# An antibody interface with acylphosphatase, residue by residue

The target was an acylphosphatase from leotiomyceta: MAKRIAFEVYGLVQGVCFRDFTQRRANSYGITGWCRNTAQGSVQGEAQGEEEPLGKLMKDISSGPSHARVDGVDKTDIELKEGETKFQVVR

The starting antibody Fv, with each chain numbered sequentially, was: VH: QVQLVQSGPEVKKPGTSMKISCKASGFTDSNYLIQWVRQARGQRLEWIGWIFAKKGRTNYAQKFQERVTITRDMSTSTAYMELSSLRSEDTAVYYCAASNTFSGILAYWGQGTLVTVSS VL: DIQMTQSPSSLSASVGDRVTITCRASQSVGIFVNWYQQKPGRAPKLLIYAANNLQSGVPSRFSGSGSGTDFTLTISSLQPEDFATYYCQQYRHYPFTFGQGTKLEIK

Predicted structure:
């Protein structure tokens, strides 16, 4: 059964290819959604997919790419969204 | 304009605890870290830890993990740092510092609080 | 812990001189180094963040450069008010660590 989560990643997570890393991992797992940089220096987004693939994505995000320093990840279950076909980096 | 104002100097005996405050004003929201740094006379600055004002999440340097507690009261916009089991080598000026980002940049500093530990 | 080693430990210079202070990290910290100025009895003041970004309100005679392990703070034309101790700080890895400082004296 599909789930949708909102997430926010704190730490040294901008300017380290974090959004590209997230997009690549999400698409490889069949997860749809989006992520972006915030003005406060975090990366936020939404991810939708099956529970097991979502767990893999959240584990990857908690580690981050090699140049990142992840200090915390917040997540919240949210309502499903129809019509999404991919995970993309947005503005 | 962001301002950080700290509580006054303290003189403590070894084995006791100290708790200092840092009142923050001028932030537009609660998305900031309050970080604590100390400096003993003639020594380099030493990072202790931080607290995320909005969520209360903390991160401590391992050296202080067993003795430090950082807290905050959002109703007064005040962070606190408590250090227990004080030793003479804990004598230092203690600073709070902050930025508008989560990156670890220390753009705004309190005036410092001298804590003297002597028998 | 990442050791931050500054050079020189102290120096004297005249008003108008170009001053260079270096900082070396014991392992790569990318661009994630800040520079601070501290005058006696006062809190540190941020000058440069992320290796080469000038903090708002800091005079343009201050500049930073470097990445990886080697970083430089430059004062292009020294002023009397630049008498202070200067510290580098890495924030790539916990715990955040500071250099031992460089004391700059004005002749």
């Amino acid at each position: 059964m599909a789930k949708r989560i909102a997430f926010e990643v704190y730490g040294l997570v901008q300017g380290v290819c974090f959004r590209d890393f997230t997009q690549r991992r999400a698409n490889s797992y069949g997860i749809t959604g989006w992520c972006r940089n915030t003005a406060q220096g975090s990366v936020q987004g939404e991810a939708q997919g099956e529970e097991e693939p979502l767990g893999k994505l959240m584990k990857d995000i908690s580690s981050g790419p090699s140049h990142a320093r992840v200090d915390g990840v917040d997540k919240t279950d949210i309502e499903l969204k129809e019509g999404e076909t991919k995970f993309q980096v947005v503005r | 304009q962001v301002q950080l104002v700290q509580s006054g100097p303290e003189v403590k005996k070894p084995g006791t605890s100290m708790k200092i405050s840092c009142k923050a004003s001028g932030f537009t929201d609660s998305n900031y870290l309050i970080q604590w740094v100390r400096q003993a006379r003639g020594q380099r600055l030493e990072w202790i830890g931080w607290i995320f004002a909005k969520k209360g999440r903390t991160n401590y340097a391992q050296k202080f993990q067993e003795r430090v507690t950082i807290t905050r009261d959002m109703s007064t916009s005040t962070a606190y740092m408590e250090l227990s089991s004080l030793r003479s080598e804990d004598t230092a000026v203690y600073y709070c510092a902050a930025s508008n980002t989560f990156s670890g940049i220390l753009a705004y500093w309190g005036q410092g609080t001298l804590v003297t530990v002597s028998s | 812990d990442i050791q931050m080693t500054q050079s020189p430990s102290s120096l004297s210079a005249s008003v108008g001189d170009r001053v260079t202070i270096t900082c070396r990290a014991s392992q790569s910290v990318g661009i994630f180094v800040n520079w601070y100025q501290q005058k006696p009895g006062r809190a540190p003041k941020l000058l440069i963040y992320a290796a080469n970004n000038l903090q708002s309100g800091v005079p343009s005679r201050f500049s930073g450069s470097g990445s990886g392990t080697d970083f430089t703070l430059t004062i292009s034309s020294l002023q009397p008010e630049d008498f202070a101790t200067y510290y580098c700080q890495q924030y790539r890895h916990y715990p955040f660590t500071f250099g031992q400082g460089t004391k700059l004296e004005i002749k």

All structures here came from modelling, and the binding effects were predicted from those interfaces rather than measured.

## The CDR1 and CDR2 loops and light-chain position 91

Due to light-chain G30Y, the interaction was predicted to be reinforced. Gly30 in CDR-L1 had made no lasting contact with the target, whereas the tyrosine rested against the target's His67. Adding a ring where there had been no side chain probably buried more surface beside the histidine. This variant became the baseline.

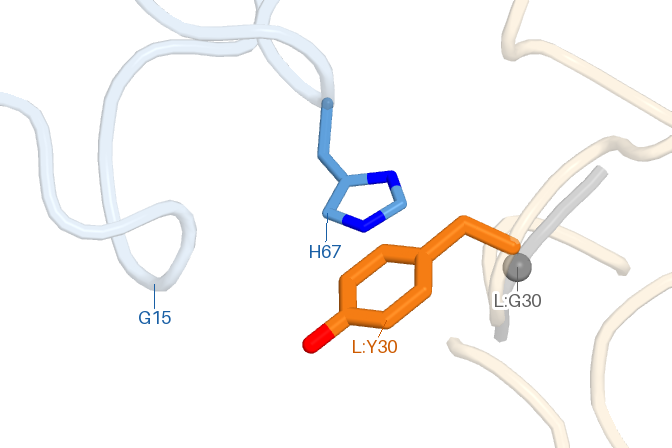
Light-chain G30Y near the target's Gly15 and His67, with the old side chain in gray, the new one in orange and target residues in blue. Throughout, dashed lines are the polar contacts of just the one model drawn; the text goes by what most predictions agree on, which may be fewer bonds.

Under heavy-chain F52M, predicted binding was essentially unaffected. Phe52 in CDR-H2 had leaned on the target's Tyr10, and methionine did the same. A flexible nonpolar side chain apparently covered that ring about as well as an aromatic one. Phe52 was kept.

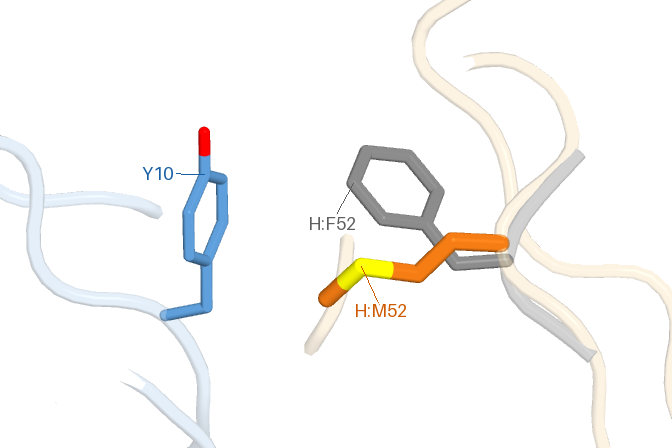
Heavy-chain F52M beside the target's Tyr10.

Carrying light-chain Y91N, the binder formed a modelled interaction that roughly matched the baseline's. This CDR-L3 position kept its backbone hydrogen bond to the target's Arg69 but lost its side-chain contact with Leu12. Heavy-chain Arg57 also lost its salt bridge to the target's Asp74. Neither lost contact seemed essential, and Tyr91 stayed.

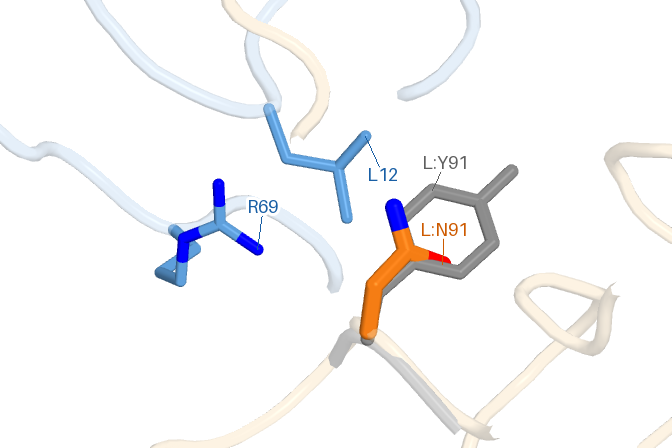
Light-chain Y91N with the target's Leu12 and Arg69.

After heavy-chain D29L/K55L, the binder was expected to hold the target more loosely than the baseline did. Asp29 in CDR-H1 had grazed the target's Gln40, and Lys55 in CDR-H2 had formed a salt bridge with Asp74. Neither leucine found a stable partner, and the antibody changed position. Heavy-chain Asn31, Trp50 and Arg57 lost their contacts with the target's Gln40, Asp71 and Asp74, respectively. Removing a positive charge beside an aspartate was a plausible cause, but the two mutations were never separated. Both were dropped.

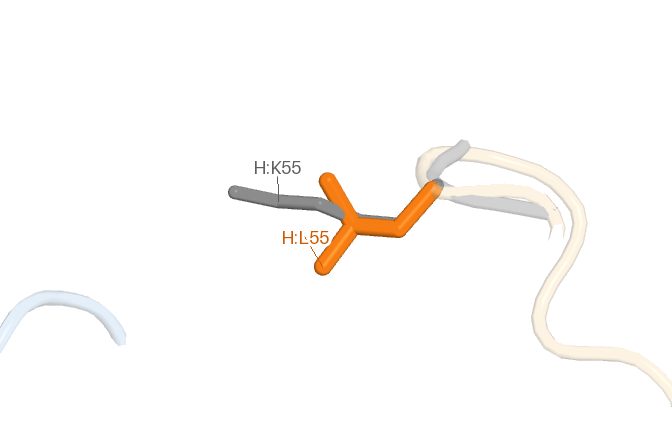
Heavy-chain K55L, with the baseline binder superimposed on the variant's pose and no target residue near enough to draw.

In the presence of light-chain Y30F, computed binding appeared unaffected. Phenylalanine lay against the target's His67 just as tyrosine had, which suggested that the hydroxyl contributed little here. The baseline retained Tyr30.

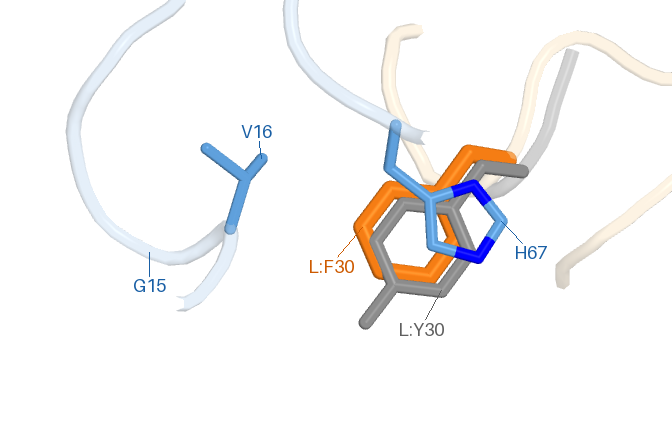
Light-chain Y30F near the target's Gly15, Val16 and His67.

## The CDR3 loops around the target's Arg69

The predicted affinity conferred by light-chain Y94E trailed the baseline's by a wide margin. Tyr94 in CDR-L3 had both pressed against and hydrogen-bonded to the target's Arg69 and Asp71. Glutamate might have paired with the arginine, but it also removed the ring and would have brought a negative charge near the aspartate. The variant could not be placed reliably on the target, so that explanation remained tentative. The mutation was discarded.

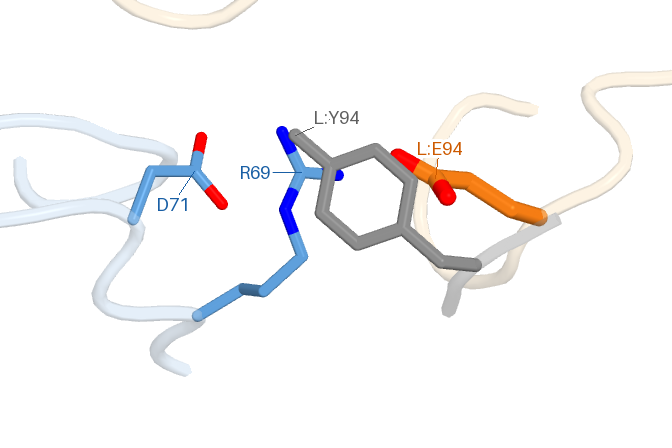
Light-chain Y94E with the target's Arg69 and Asp71.

With heavy-chain N100L/G104W, the modelled interaction was largely undisturbed. In CDR-H3, Asn100 had brushed the target's Gln40 and Gly104 had brushed Arg69. Leu100 made no persistent contact, while Trp104 settled against the target's Gly11, Leu12 and Asp71 and hydrogen-bonded to the Gly11 backbone. Meanwhile, heavy-chain Phe52 came away from the target's Tyr10. The gains and losses may have cancelled, and neither mutation was carried forward.

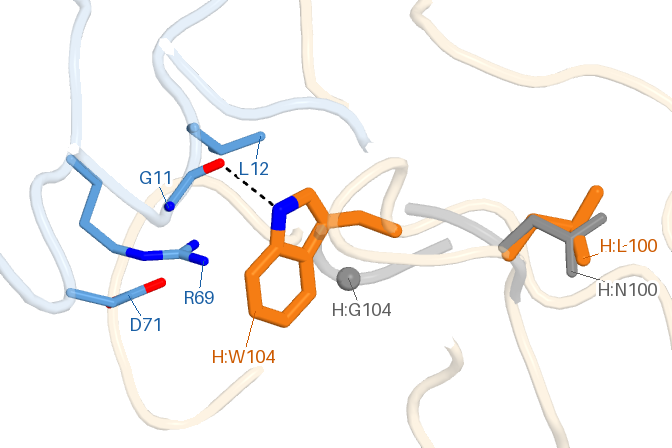
Heavy-chain N100L/G104W with the target's Gly11, Leu12, Arg69 and Asp71.

Under light-chain F96N, binding was predicted to stay about the same. Phe96 in CDR-L3 had rested on the target's Arg69, which the smaller asparagine only just reached. Heavy-chain Phe102 picked up a contact with the target's Gly11, and the salt bridge from heavy-chain Arg57 to Asp74 disappeared. The ring at position 96 thus looked dispensable, although the baseline kept it.

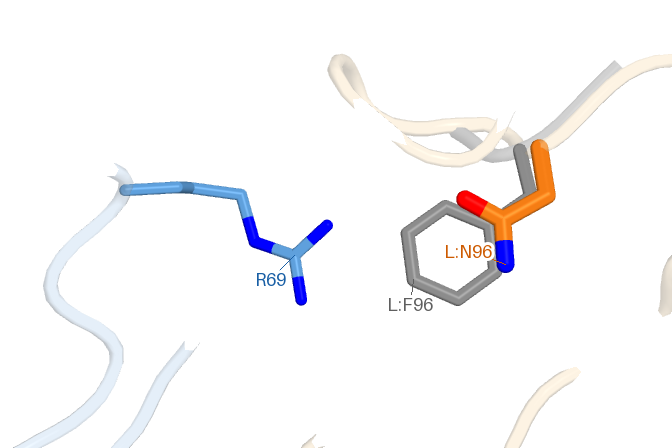
Light-chain F96N beside the target's Arg69.

## The light-chain loops and CDR-H1

Carrying light-chain F32I, the binder formed a weaker predicted interaction than the baseline. Phe32 in CDR-L1 had covered the target's Leu12 and Val16, while isoleucine reached only Leu12. Light-chain Tyr91 also lost Leu12 and heavy-chain Arg57 lost Asp74, though heavy-chain Phe102 gained the target's Gly11. Hydrophobicity alone did not seem sufficient, perhaps because a branched side chain fitted this patch less well than a broad ring. Phe32 remained.

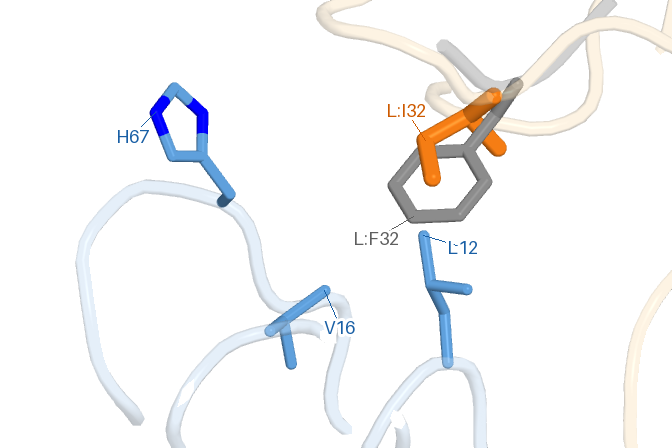
Light-chain F32I with the target's Leu12, Val16 and His67.

After light-chain Y30P/Y94W, the binder was predicted to hold on far more loosely than the baseline. Pro30 still touched the target's His67. Trp94 still lay against Arg69 and Asp71 and hydrogen-bonded to Asp71, but the hydrogen bond to Arg69 was gone. These modest changes did not fully explain so large a drop. Proline could have strained CDR-L1, or the bulkier indole could have fitted poorly, but neither mutation was tested alone. Both were set aside.

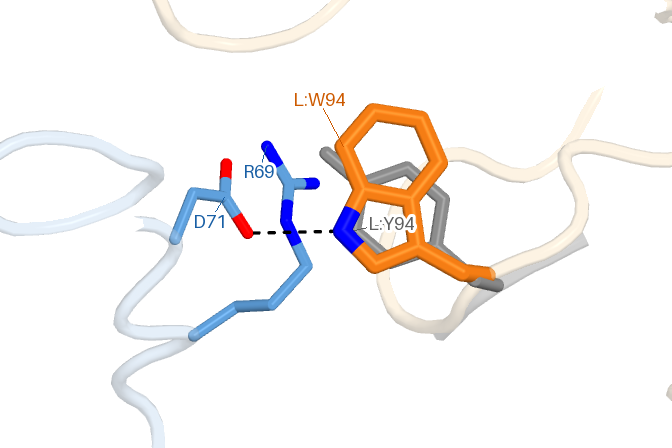
Light-chain Y94W with the target's Arg69 and Asp71.

In the presence of light-chain R92L, modelled binding appeared diminished. Arg92 in CDR-L3 had lain along the target's His67 and hydrogen-bonded to the backbone of Ser66 and His67. Leucine made only glancing contacts with the target's Leu12, His67, Ala68 and Arg69. Exposed loop backbone suits a long hydrogen-bond donor, and a leucine side chain cannot fill that role, which probably accounted for the loss. Arg92 was retained.

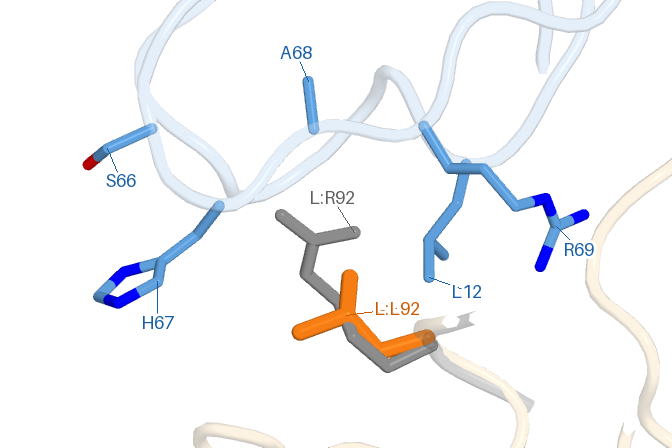
Light-chain R92L among the target's Leu12, Ser66, His67, Ala68 and Arg69.

The computed affinity conferred by heavy-chain N31S roughly equalled the baseline's. Asparagine and serine both sat against the target's Gln40, so either small polar side chain seemed adequate at this CDR-H1 position. The baseline was left unchanged.

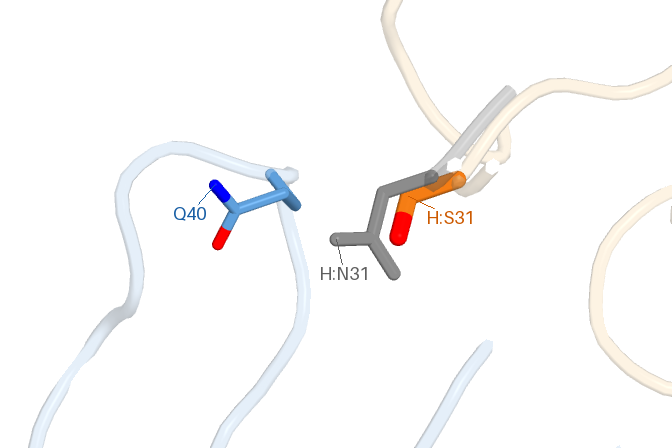
Heavy-chain N31S beside the target's Gln40.

With light-chain Y91F, the interaction was expected to be undisturbed. Phenylalanine preserved both the contact with the target's Leu12 and the backbone hydrogen bond to Arg69. Together with Y91N, this suggested that the position worked mainly through its backbone, which all three residues could supply. Tyr91 again stayed.

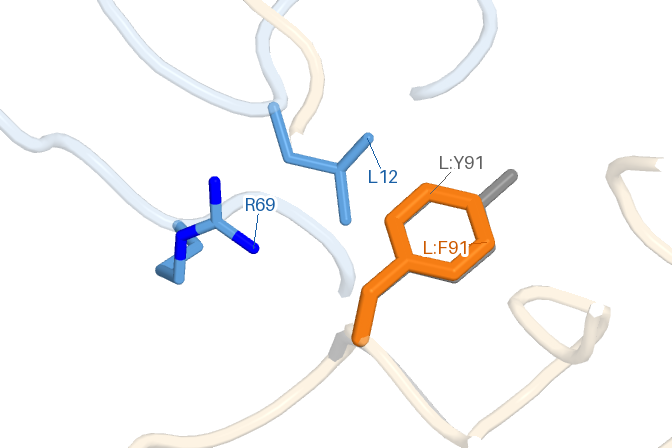
Light-chain Y91F with the target's Leu12 and Arg69.

Under light-chain F32N, predicted binding was worse. Asparagine lost the target's Val16 and scarcely reached Leu12. A short polar side chain is a poor cover for nonpolar surface, and along with F32I, this pointed to a need for a ring here. The mutation was not kept.

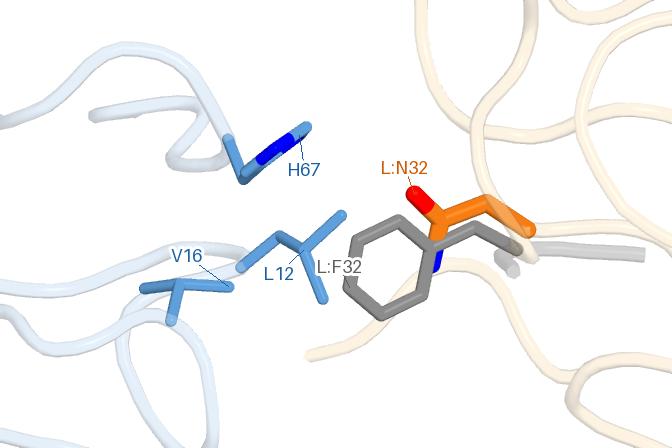
Light-chain F32N with the target's Leu12, Val16 and His67.

Carrying heavy-chain N31S/light-chain F32Y, the binder formed a stronger predicted interaction than the baseline. Ser31 stayed against the target's Gln40. Tyr32 kept Leu12, gave up Val16 and added a hydrogen bond to the His67 backbone, while light-chain Arg92 lost its own bond to that backbone. In the heavy chain, Asp29 gained a hydrogen bond to the target's Gln40, and Phe102 gained a contact with Gly11.

Since N31S alone had been neutral on the same baseline, F32Y was the likelier source of the gain, though the two could have cooperated. Tyrosine offered the ring that isoleucine and asparagine lacked, plus a hydroxyl suited to the nearby backbone. The Val16 contact was apparently not required. Both mutations entered the baseline.

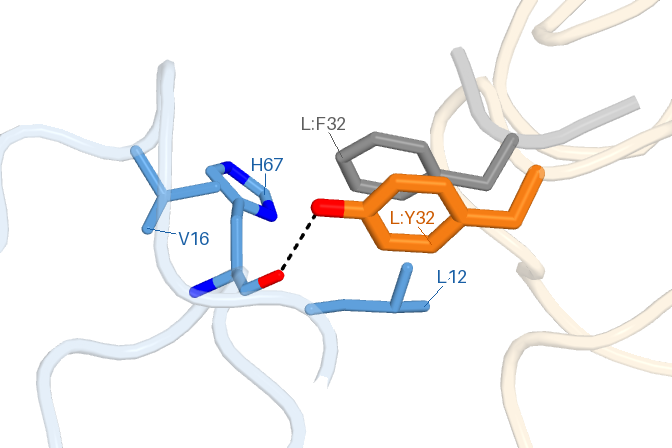
Light-chain F32Y with the target's Leu12, Val16 and His67.

## The target's strands and the adjoining CDRs

After heavy-chain R57W, the binder was predicted to hold the target more tightly than the baseline did. Arg57 in CDR-H2 had formed a salt bridge with the target's Asp74, while tryptophan instead lay across Tyr10 and Gly72. Glycine leaves a strand's surface open to a flat ring, and the nearby tyrosine offered an aromatic partner. That burial probably outweighed the salt bridge, which Y91N and F96N had already shed at no evident cost. This variant became the baseline.

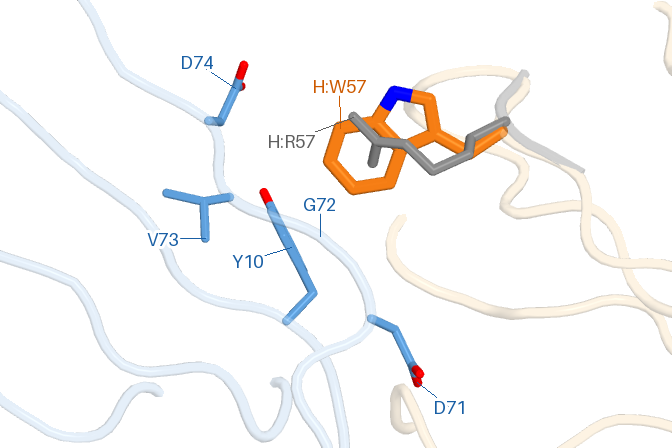
Heavy-chain R57W with the target's Tyr10, Asp71, Gly72, Val73 and Asp74.

In the presence of heavy-chain S31N/light-chain F96E, computed binding appeared greatly diminished. Ser31 had contacted the target's Gln40 and Phe96 its Arg69, but the variant gave no trustworthy arrangement from which to read new contacts. Asparagine had been tolerated at both positions on an earlier baseline, so suspicion fell on the glutamate's charge more than on the missing ring. It may have been unfavorable near the target's Asp71, although F96E was never isolated. Neither mutation was kept.

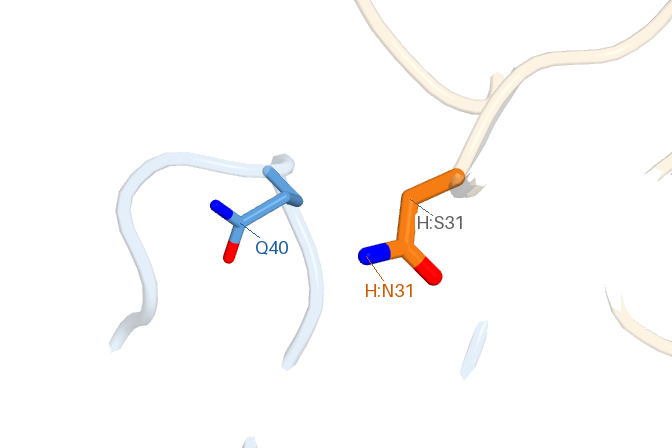
Heavy-chain S31N near the target's Gln40, with the variant superimposed on the baseline's pose.

The expected affinity conferred by light-chain Y94N fell far short of the baseline's. Asparagine held none of tyrosine's contacts with the target's Arg69 and Asp71, and the antibody moved to a different position. Being polar was evidently not enough. Every variant that replaced Tyr94 fared much worse, suggesting that this site needed a ring and a hydroxyl at just that reach. Tyr94 stayed.

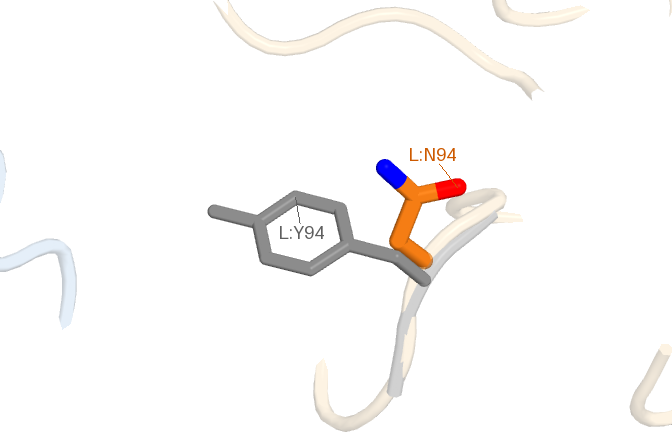
Light-chain Y94N, with the baseline binder superimposed on the variant's pose and no target residue near enough to draw.

## What this target wants from a binder

The best design combined light-chain G30Y/F32Y with heavy-chain N31S/R57W. It was predicted to bind far better than the starting antibody, and its interface was modelled with confidence.

Its sequence was: VH: QVQLVQSGPEVKKPGTSMKISCKASGFTDSSYLIQWVRQARGQRLEWIGWIFAKKGWTNYAQKFQERVTITRDMSTSTAYMELSSLRSEDTAVYYCAASNTFSGILAYWGQGTLVTVSS VL: DIQMTQSPSSLSASVGDRVTITCRASQSVYIYVNWYQQKPGRAPKLLIYAANNLQSGVPSRFSGSGSGTDFTLTISSLQPEDFATYYCQQYRHYPFTFGQGTKLEIK

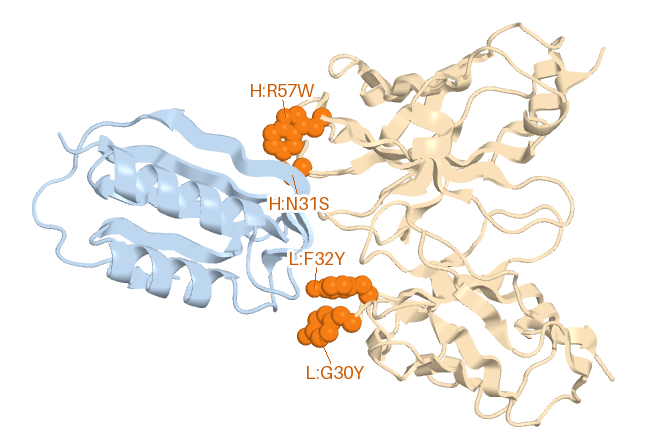
The whole final complex, with the target in pale blue, the binder in pale orange and side chains that differ from the start as orange spheres.

The predictions favored light-chain Tyr94 as the anchor on the target's Arg69 and Asp71. Around the target's Ser66 and His67, they favored a ring at light-chain position 30, either tyrosine or phenylalanine, and a long hydrogen-bond donor such as arginine at 92. Light-chain position 32 did best as tyrosine, which covered the target's Leu12 while bonding to the His67 backbone.

In the heavy chain, the predictions favored tryptophan at 57, over the target's Tyr10 and Gly72. Lys55 still paired with the target's Asp74 and looked worth keeping, though it was only changed together with Asp29. Heavy-chain Trp50 and Phe102 also contacted the target's strands but were never varied. There was more freedom at heavy-chain 31 (asparagine or serine), heavy-chain 52 (phenylalanine or methionine), light-chain 91 (tyrosine, phenylalanine or asparagine) and light-chain 96 (phenylalanine or asparagine).

The predictions disfavored replacing light-chain Tyr94, removing the ring at light-chain 32 and putting leucine at light-chain 92. Proline at light-chain 30 and glutamate at light-chain 96 were suspect on evidence from paired mutations only. Above all, the target's Arg69 was no invitation to add a negative charge, since both variants that introduced glutamate at a position facing it were predicted to bind far worse.